# Side-chain preferences of a nanobody against a Xanthomonadaceae DNA-binding protein

The target is a DNA-binding protein from Xanthomonadaceae, or possibly one domain of it: MQQPAPGLDLNRKVRAAFIAQGTTLKGWCRDNDIRFSNARECLIGSRNGPKSQALRARIIKASGMRAAA

The starting nanobody, numbered sequentially along its chain, is: EVQLVESGGGLVRAGGSLRLSCAASLRTSTYEIYAEGWFRQDPGKEREFVAAIIWPEGDKSYPDSVKGRFTISKDNARNAVYLQMNNLKPEDTAVYYCAVVVESTHDSRLKLYWGQGTQVTVSS

Computed backbone of the complex, before any changes:
């Protein structure tokens, strides 16, 4: 099992996954009381502390992409 | 520009099966495909997500309403996306649209395209 590495590529894939399901990362963030800028920074990896890692995993799972096992 | 053509819809009795196909036509621009999927829409309602493949890993996603009954797949040789629908129920009656998410080389935006749809009718 591979967990996706943070970066610009992950950010694009996650955004595409939400769009493919009829929503957006921004819309998901609003519905979950998450700042969109924090979500983007977690996905890109510019924030990578323990809370950012947990948020990244939560976003990936919500997008329908493979999550870590 | 991406053009999508769905086929395989029709009338089927409850409990039956159908396989929908989606042919994608990519023209002159190079597009990178990030996701492919299916939506459906009843008259007077919003389109509902049905299935997606997220690339390049090919992870598949389905809502609970169809999980275990519907399967999305890709045939790379034919460049076609399929939706296998088993154990169909009257509530699956809808117009089904295939969809793709691509990045345009012009503005680097992710954009969702879908076709004109194919009718699926499930009778009791």
């Amino acid at each position: 099992m591979q967990q996706p590495a943070p970066g610009l590529d992950l950010n694009r894939k996650v955004r595409a996954a939400f769009i493919a399901q009829g929503t957006t990362l921004k819309g998901w963030c609003r519905d979950n009381d998450i700042r969109f800028s924090n979500a983007r920074e977690c996905l890109i990896g510019s924030r990578n502390g323990p809370k950012s890692q947990a948020l990244r995993a939560r976003i990936i799972k919500a997008s329908g992409m493979r999550a870590a096992a | 520009e991406v053009q999508l053509v769905e086929s395989g819809g029709g009338l089927v009795r409850a409990g039956g099966s159908l396989r929908l196909s989606c042919a994608a036509s990519l023209r002159t621009s190079t597009y990178e495909i990030y996701a492919e999927g299916w939506f459906r829409q009843d008259p007077g309602k919003e389109r509902e997500f049905v299935a997606a493949i997220i690339w390049p890993e090919g992870d598949k996603s389905y809502p609970d309403s169809v999980k275990g009954r519907f399967t999305i797949s890709k045939d790379n040789a034919r460049n076609a996306v399929y939706l296998q629908m088993n154990n169909l129920k009257p509530e699956d009656t809808a117009v089904y649209y295939c969809a793709v998410v691509v990045e345009s080389t012009h503005d680097s935006r992710l954009k969702l395209y879908w076709g004109q749809g194919t009718q699926v009718t499930v009778s009791s």

All structures and outcomes described here are computational predictions, and none has been tested by experiment.

## The binder's loops along the target helix

With p.Tyr34Leu, p.Asp59Glu, p.Val101Thr and p.Leu110Ile in place, the binder is predicted to underperform the starting design. Originally, binder Tyr34 in CDR1 hydrogen-bonds to target Arg12 and lies against Arg12, Lys13 and Ala16, while binder Asp59 in CDR2 bonds to the backbone of target Arg66. In CDR3, Val101 covers target Ala16, Ile19 and Ala20, and binder Leu110 covers target Arg15, Ala16 and Ile19. The variant cannot be placed reliably on the target, and no single mutation can be blamed. The starting design remains the incumbent, the best design so far and the parent of the next variant.

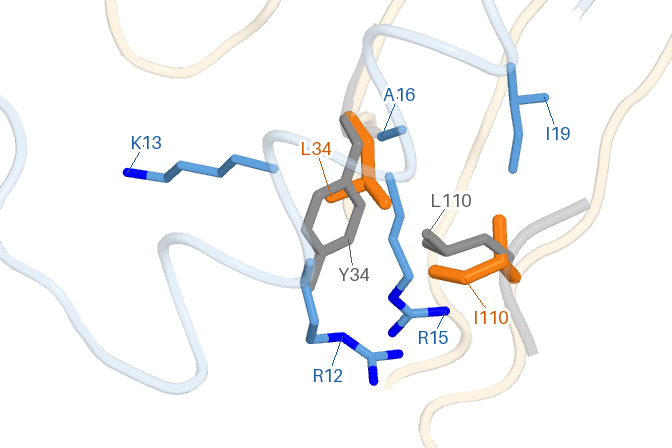
Binder p.Leu110Ile and p.Tyr34Leu are overlaid on the earlier pose near target Arg12, Lys13, Ala16 and Ile19, with old side chains gray, new ones orange and target residues blue. In every panel, a dashed line is a polar contact in that particular model; some don't hold up in repeat predictions, and the text doesn't count them.

For p.Ala52Val, the takeaway is that predicted binding deteriorates. Binder Ala52, in CDR2, only grazes target Ala20, and with valine the complex has no dependable arrangement. One possible reading is that this position has little room for a branched side chain. Alanine stays.

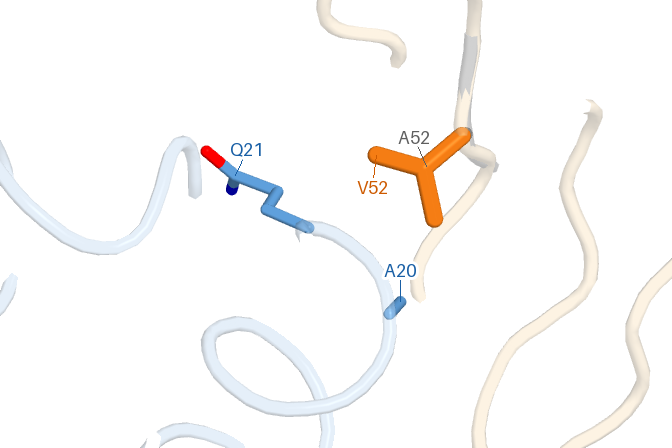
Binder p.Ala52Val is overlaid on the earlier pose beside target Ala20 and Gln21.

If we introduce p.Ala52Asp, p.Pro56Phe, p.Ser61Gly and p.Leu110Ala, we see looser predicted binding. In the incumbent's CDR2, Pro56 rests on target Lys13, binder Ala52 brushes target Ala20, and binder Ser61 just reaches target Gln21 and Gly64. The variant's contacts are uncertain. Shortening binder Leu110 probably uncovers target Arg15, Ala16 and Ile19, and a carboxylate may be unwelcome beside target Ala20, but these effects cannot be separated from the others. None of the mutations is kept.

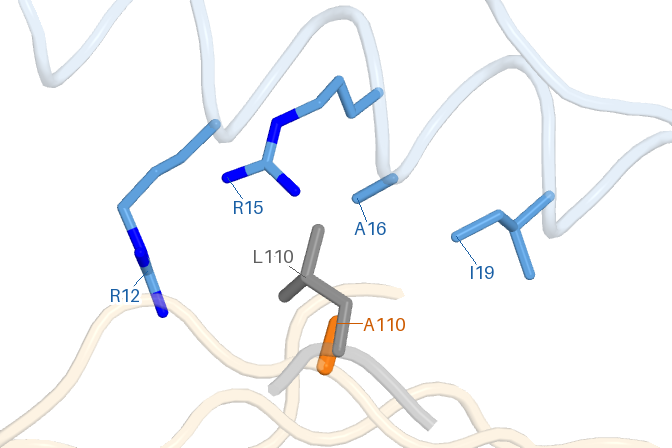
Binder p.Leu110Ala is overlaid on the earlier pose near target Arg12, Arg15, Ala16 and Ile19.

## Around target Arg66, Gln21 and Arg12

The mutation under evaluation is p.Asp59Tyr, and the result is a tighter predicted binder than the incumbent. Binder Asp59 touches target Arg66 and hydrogen-bonds to its backbone. Tyrosine preserves both interactions and also lies against target Met65. An aromatic ring is a good partner for methionine's polarizable, largely nonpolar side chain, which plausibly accounts for the gain. Tyr59 is carried forward.

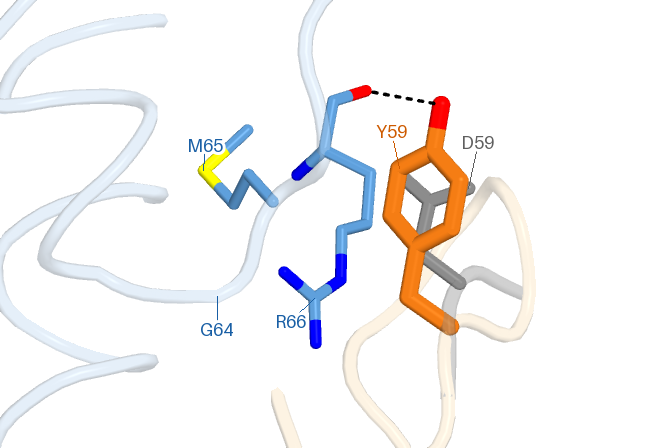
Binder p.Asp59Tyr is shown with target Gly64, Met65 and Arg66.

For the p.Ser61Arg variant, we would expect binding to be stronger than the incumbent's. In the Tyr59 background, binder Ser61 hydrogen-bonds to target Gln21. Arginine retains that bond and adds close contact with target Gln21 and Gly64. Its length apparently lets it cover surface that serine cannot, while still offering hydrogen-bond donors. Arg61 joins Tyr59 in the incumbent.

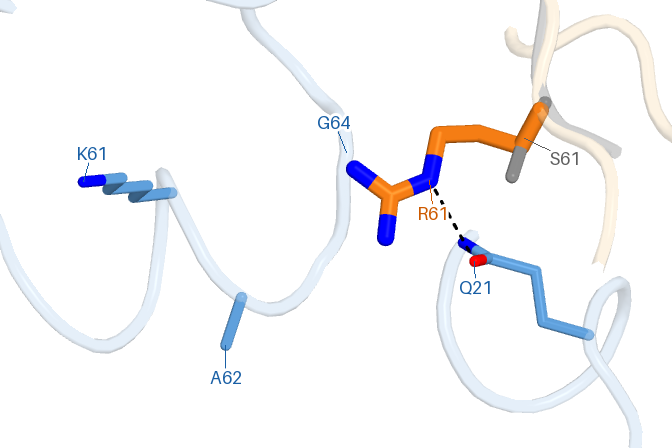
Binder p.Ser61Arg is shown with target Gln21, Lys61, Ala62 and Gly64.

With p.Tyr34Met in place, the binder is predicted to match the incumbent. Methionine gives up the tyrosine's hydrogen bond to target Arg12 but still spans target Arg12, Lys13 and Ala16. This suggests that covering the patch, which includes the aliphatic stems of the basic residues, matters more than the bond. With no gain, the incumbent keeps Tyr34.

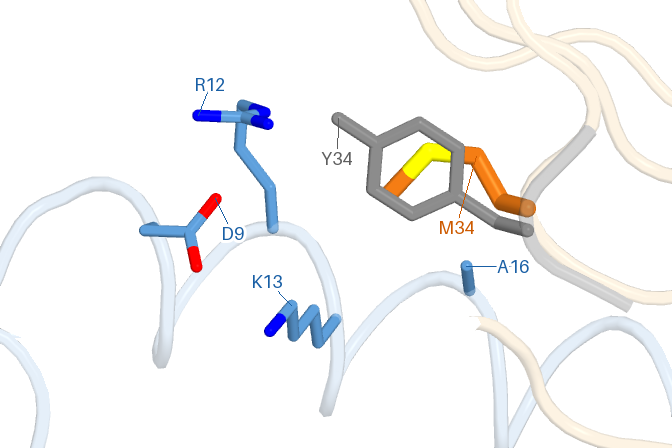
Binder p.Tyr34Met is shown with target Asp9, Arg12, Lys13 and Ala16.

For the reversion p.Tyr59Asp, the takeaway is that predicted binding deteriorates sharply. In this incumbent, binder Tyr59 lies along target Met65, Arg66 and Ala67. Aspartate engages only Arg66, although it forms both a backbone hydrogen bond and a salt bridge there. Charge pairing, which competes with solvation, seems a poor substitute for the ring's broader coverage. Tyr59 is retained.

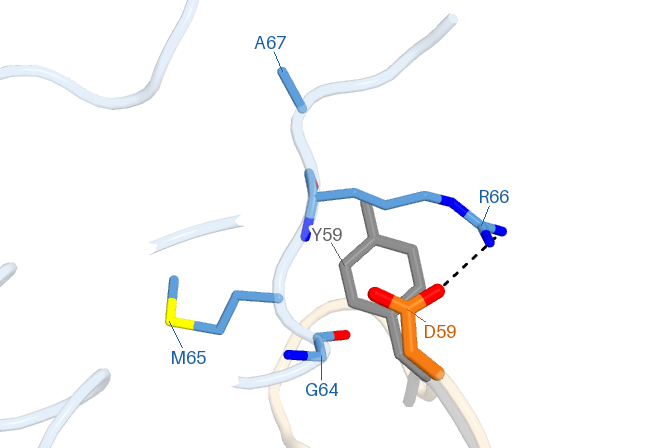
Binder p.Tyr59Asp is shown with target Gly64, Met65, Arg66 and Ala67.

If we introduce p.Arg61Lys, we see looser modelled binding. Lysine keeps the positive charge and the contact with target Gln21 and Gly64, but lacks arginine's hydrogen bond to Gln21. Charge alone therefore appears insufficient, and the flat guanidinium group may offer a better shape or bonding geometry. Arg61 stays.

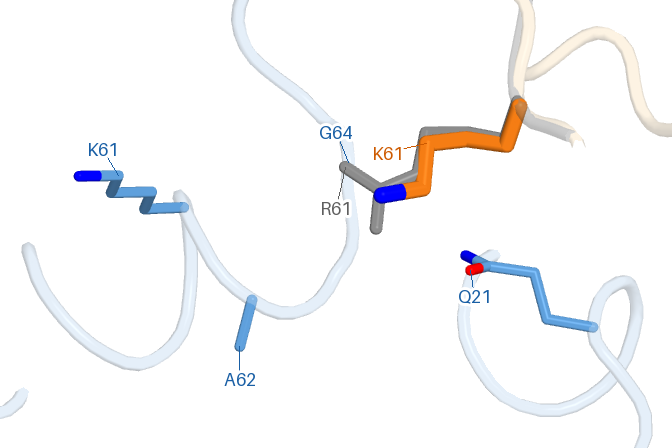
Binder p.Arg61Lys is shown with target Gln21, Lys61, Ala62 and Gly64.

The mutation under evaluation is p.Arg61Tyr, and the result is a far looser predicted binder than the incumbent. Arginine bonds to target Gln21 and reaches target Gly64, whereas the tyrosine variant settles into no trustworthy pose. A rigid ring may be unable to follow the path of the flexible arginine chain, though there are no contacts to confirm this. The mutation is discarded.

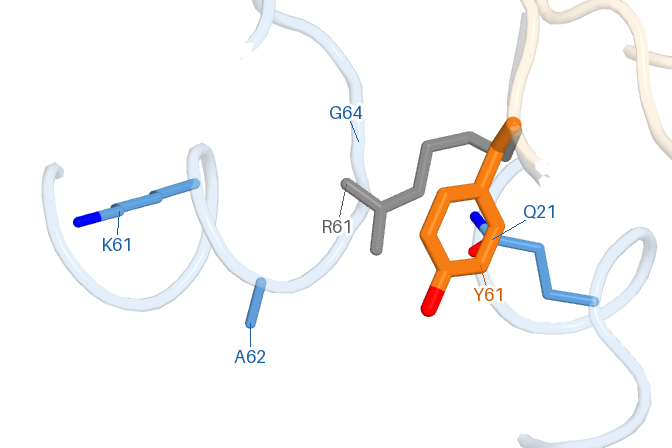
Binder p.Arg61Tyr is overlaid on the earlier pose near target Gln21, Lys61, Ala62 and Gly64.

## The target's helical face from Arg12 to Ala20

For the p.Ala52Ser variant, we would expect binding to be much weaker than the incumbent's. Binder Ala52 lightly touches target Ala20 and Gln21. Serine sits more firmly against Ala20, but binder Arg61 loses its hydrogen bond to target Gln21. The hydroxyl may be costly to bury or may disturb its neighbours. Taken with the valine result, this suggests a position suited to a side chain that is both small and nonpolar, and Ala52 is kept.

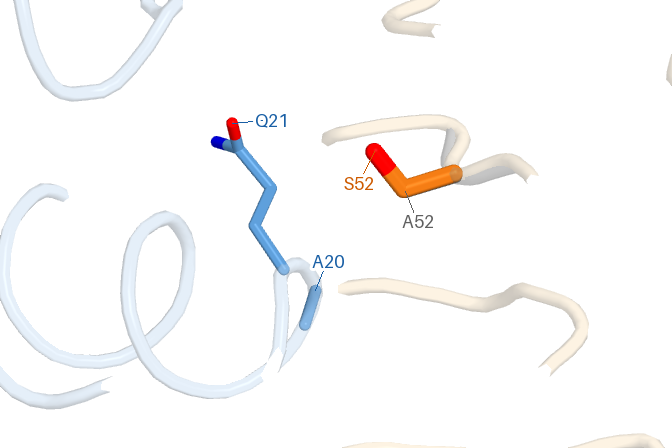
Binder p.Ala52Ser is shown with target Ala20 and Gln21.

With p.Pro56Gly in place, the binder is predicted to underperform the incumbent. The proline ring leans on target Lys13, while glycine makes no lasting contact with the target. The hydrogen bond from binder Tyr34 to target Arg12 also disappears. Proline restricts the backbone and glycine frees it, so the cost may reflect a more mobile CDR2 as well as the missing contact. Pro56 remains.

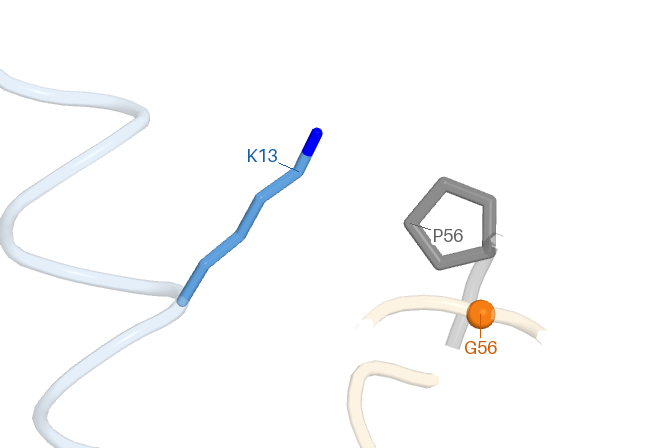
Binder p.Pro56Gly is shown with target Lys13.

For p.Tyr34Glu, the takeaway is that computed binding deteriorates greatly. Glutamate replaces the tyrosine's hydrogen bond to target Arg12 with a salt bridge and still touches Arg12 and Ala16, but it no longer covers target Lys13. Since tyrosine and methionine both span the whole patch, the likely preference is for broad, mostly nonpolar contact, despite the nearby positive charges. Glutamate is not adopted.

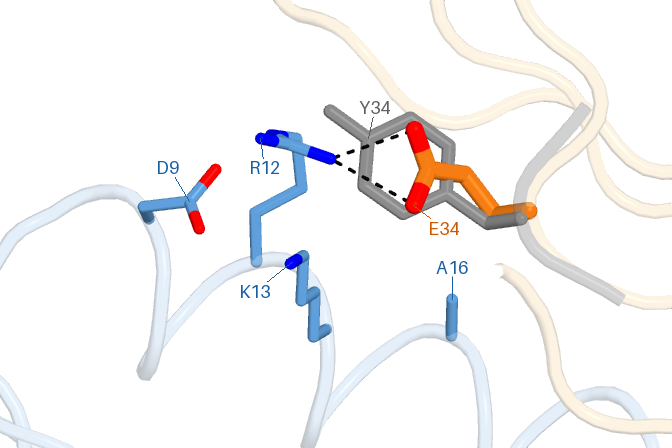
Binder p.Tyr34Glu is shown with target Asp9, Arg12, Lys13 and Ala16.

If we introduce p.Tyr34Met, p.Glu36Trp, p.Glu103Ser and p.Ser108Gly, we see tighter predicted binding. Binder Met34 again covers target Arg12, Lys13 and Ala16 without the tyrosine's hydrogen bond. Binder Glu36 and Ser108 have no persistent target contact, whereas their replacements graze target Ala20 and Arg12, respectively. In CDR3, Glu103 lies against target Arg12 and forms a salt bridge with it, but serine only brushes that residue.

These contacts do not explain the gain. Because p.Tyr34Met alone is neutral, the benefit presumably involves the other mutations or the combination, though none can be credited individually. All four pass into the new incumbent.

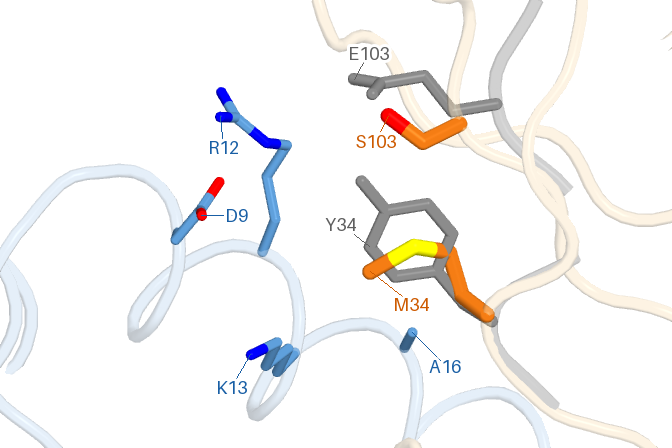
Binder p.Tyr34Met and p.Glu103Ser are shown with target Asp9, Arg12, Lys13 and Ala16.

## The target's C-terminal loop and the neighbouring helix

The mutation under evaluation is p.Tyr59Asp, now in this new background, and the result is a far looser predicted binder than the incumbent. Both side chains touch target Arg66 and hydrogen-bond to its backbone, but only tyrosine reaches target Met65. The repeated penalty supports the inference that the ring's wider coverage is what this position contributes. Tyr59 stays.

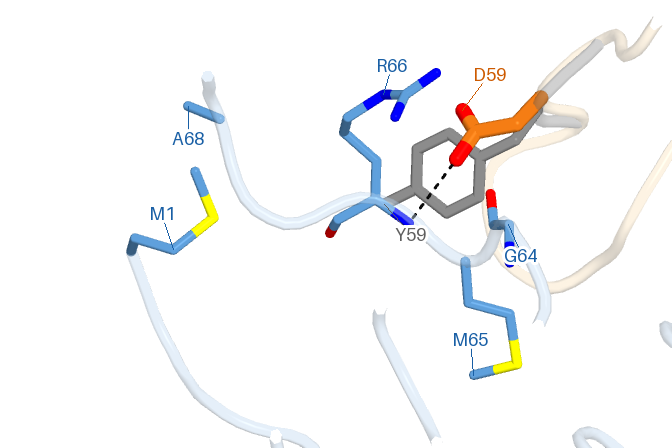
Binder p.Tyr59Asp is shown with target Met1, Gly64, Met65, Arg66 and Ala68.

For the variant combining p.Met34Tyr, p.Ala35Trp, p.Trp36Tyr and p.Ile54Val, we would expect binding to be much weaker than the incumbent's. Beforehand, binder Met34 spans target Arg12, Lys13 and Ala16, binder Ala35 skims target Ala16 and Ala20, and binder Trp36 grazes Ala20. In CDR2, Ile54 sits against target Ala17 and Gly64. The variant has no reliable placement. Tyrosine at position 34 is tolerated in earlier designs, so crowding by Trp35 or lost contact at position 54 seems a likelier cause, but neither is isolated. The incumbent is unchanged.

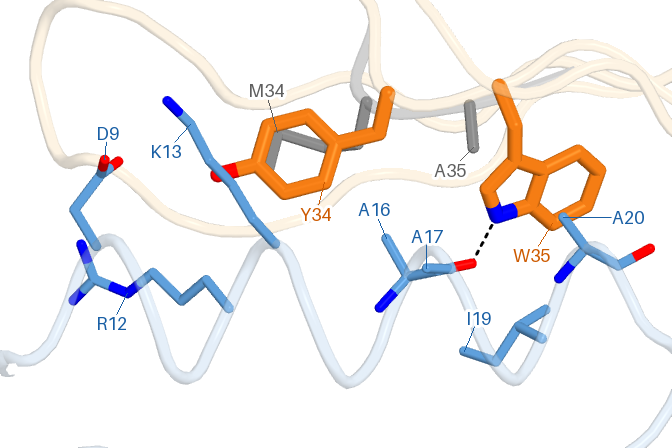
Binder p.Met34Tyr and p.Ala35Trp are shown with target Arg12, Lys13, Ala16, Ala17, Ile19 and Ala20.

With p.Tyr59Ile, p.Val101Ser, p.Ser103Ala and p.Leu112Phe in place, the binder is predicted to underperform the incumbent by a wide margin. These mutations remove the ring that meets target Met65 and Arg66, and put a polar group where valine covers target Ala16, Ile19 and Ala20. They also enlarge binder Leu112, which rests on target Ile19, and alter binder Ser103, which scarcely reaches target Arg12. Poorer nonpolar packing is a plausible cause, but the variant's pose is too uncertain to show it. None is carried forward.

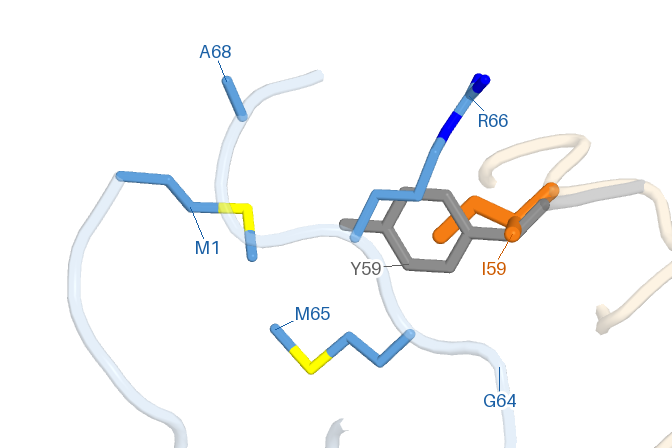
Binder p.Tyr59Ile is overlaid on the earlier pose near target Met1, Gly64, Met65, Arg66 and Ala68.

For p.Ala35Leu, p.Ala52Arg, p.Ile54Phe and p.Gly108Asp together, the takeaway is that predicted binding deteriorates severely. In the incumbent, binder Ala52 now fits against target Ala20, and binder Ile54 against target Ala17 and Gly64. Binder Ala35 and Gly108 make only glancing contact with the target helix. Every replacement is larger, so crowding is a reasonable guess, although no credible pose is available and no single mutation can be held responsible. The set is rejected.

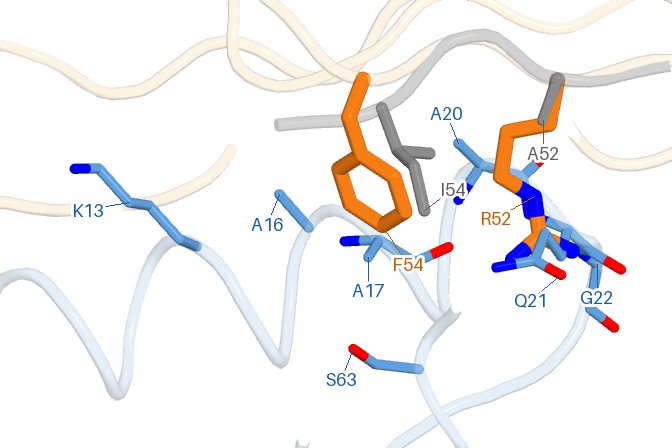
Binder p.Ile54Phe and p.Ala52Arg are overlaid on the earlier pose near target Lys13, Ala17, Ala20, Gln21 and Ser63.

If we introduce p.Arg61Ile, we see much looser predicted binding. Isoleucine touches target Gln21 and Gly64 just as arginine does, and in this incumbent Arg61 has no hydrogen bond to lose. The differences lie elsewhere. Binder Ala52, Ile54 and Pro56 lose contact with target Ala20, Gly64 and Lys13, respectively, while binder Ala35, Phe49 and Ile54 gain contact with target Ala16, Ala20 and Lys13. The shorter, branched side chain may shift the whole binder into a less favorable seat. Arg61 is retained.

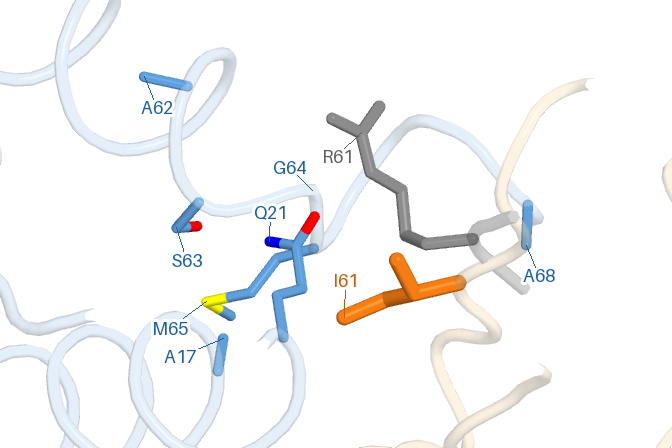
Binder p.Arg61Ile is shown with target Ala17, Gln21, Ser63, Gly64 and Met65.

## The interface as a whole

The best design overall carries p.Tyr34Met, p.Glu36Trp, p.Asp59Tyr, p.Ser61Arg, p.Glu103Ser and p.Ser108Gly. It is predicted to bind far better than the starting nanobody, and its interface is modelled with confidence.

Its sequence is: EVQLVESGGGLVRAGGSLRLSCAASLRTSTYEIMAWGWFRQDPGKEREFVAAIIWPEGYKRYPDSVKGRFTISKDNARNAVYLQMNNLKPEDTAVYYCAVVVSSTHDGRLKLYWGQGTQVTVSS

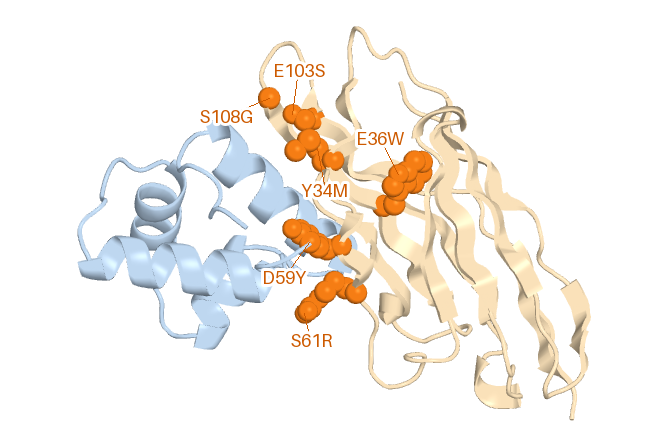
The final complex is shown with the target pale blue, the binder pale orange and the side chains that differ from the start as orange spheres.

The predictions favor a binder that covers the target helix from Arg12 to Gln21 with mostly nonpolar side chains while CDR2 reaches the target loop at Gly64, Met65 and Arg66. The clearest preferences are tyrosine at binder position 59, against target Met65 and Arg66, and arginine at 61, against target Gln21 and Gly64. Among the residues tried, alanine is favored at binder position 52 and proline at 56, while methionine and tyrosine serve about equally at 34. Binder Trp36, Ser103 and Gly108 are supported only as a group with Met34.

The modelled interface also rests on binder Ile54 at target Ala17, and on binder Val101, Leu110 and Leu112 around target Ala16 and Ile19, all mutated only in combinations. Binder Phe39 and Phe49 meet target Gln21, and binder Trp55 contacts target Pro4, Leu10, Lys13, Val14, Ile60 and Met65; alternatives to these aromatic residues are untested.

The predictions disfavor acidic residues at binder positions 34 and 59, even where they form salt bridges. They also count against larger or polar side chains at 52, glycine at 56, and lysine, isoleucine or tyrosine at 61. At this site, they favor close, well-fitted coverage over pairing every positive charge on the target.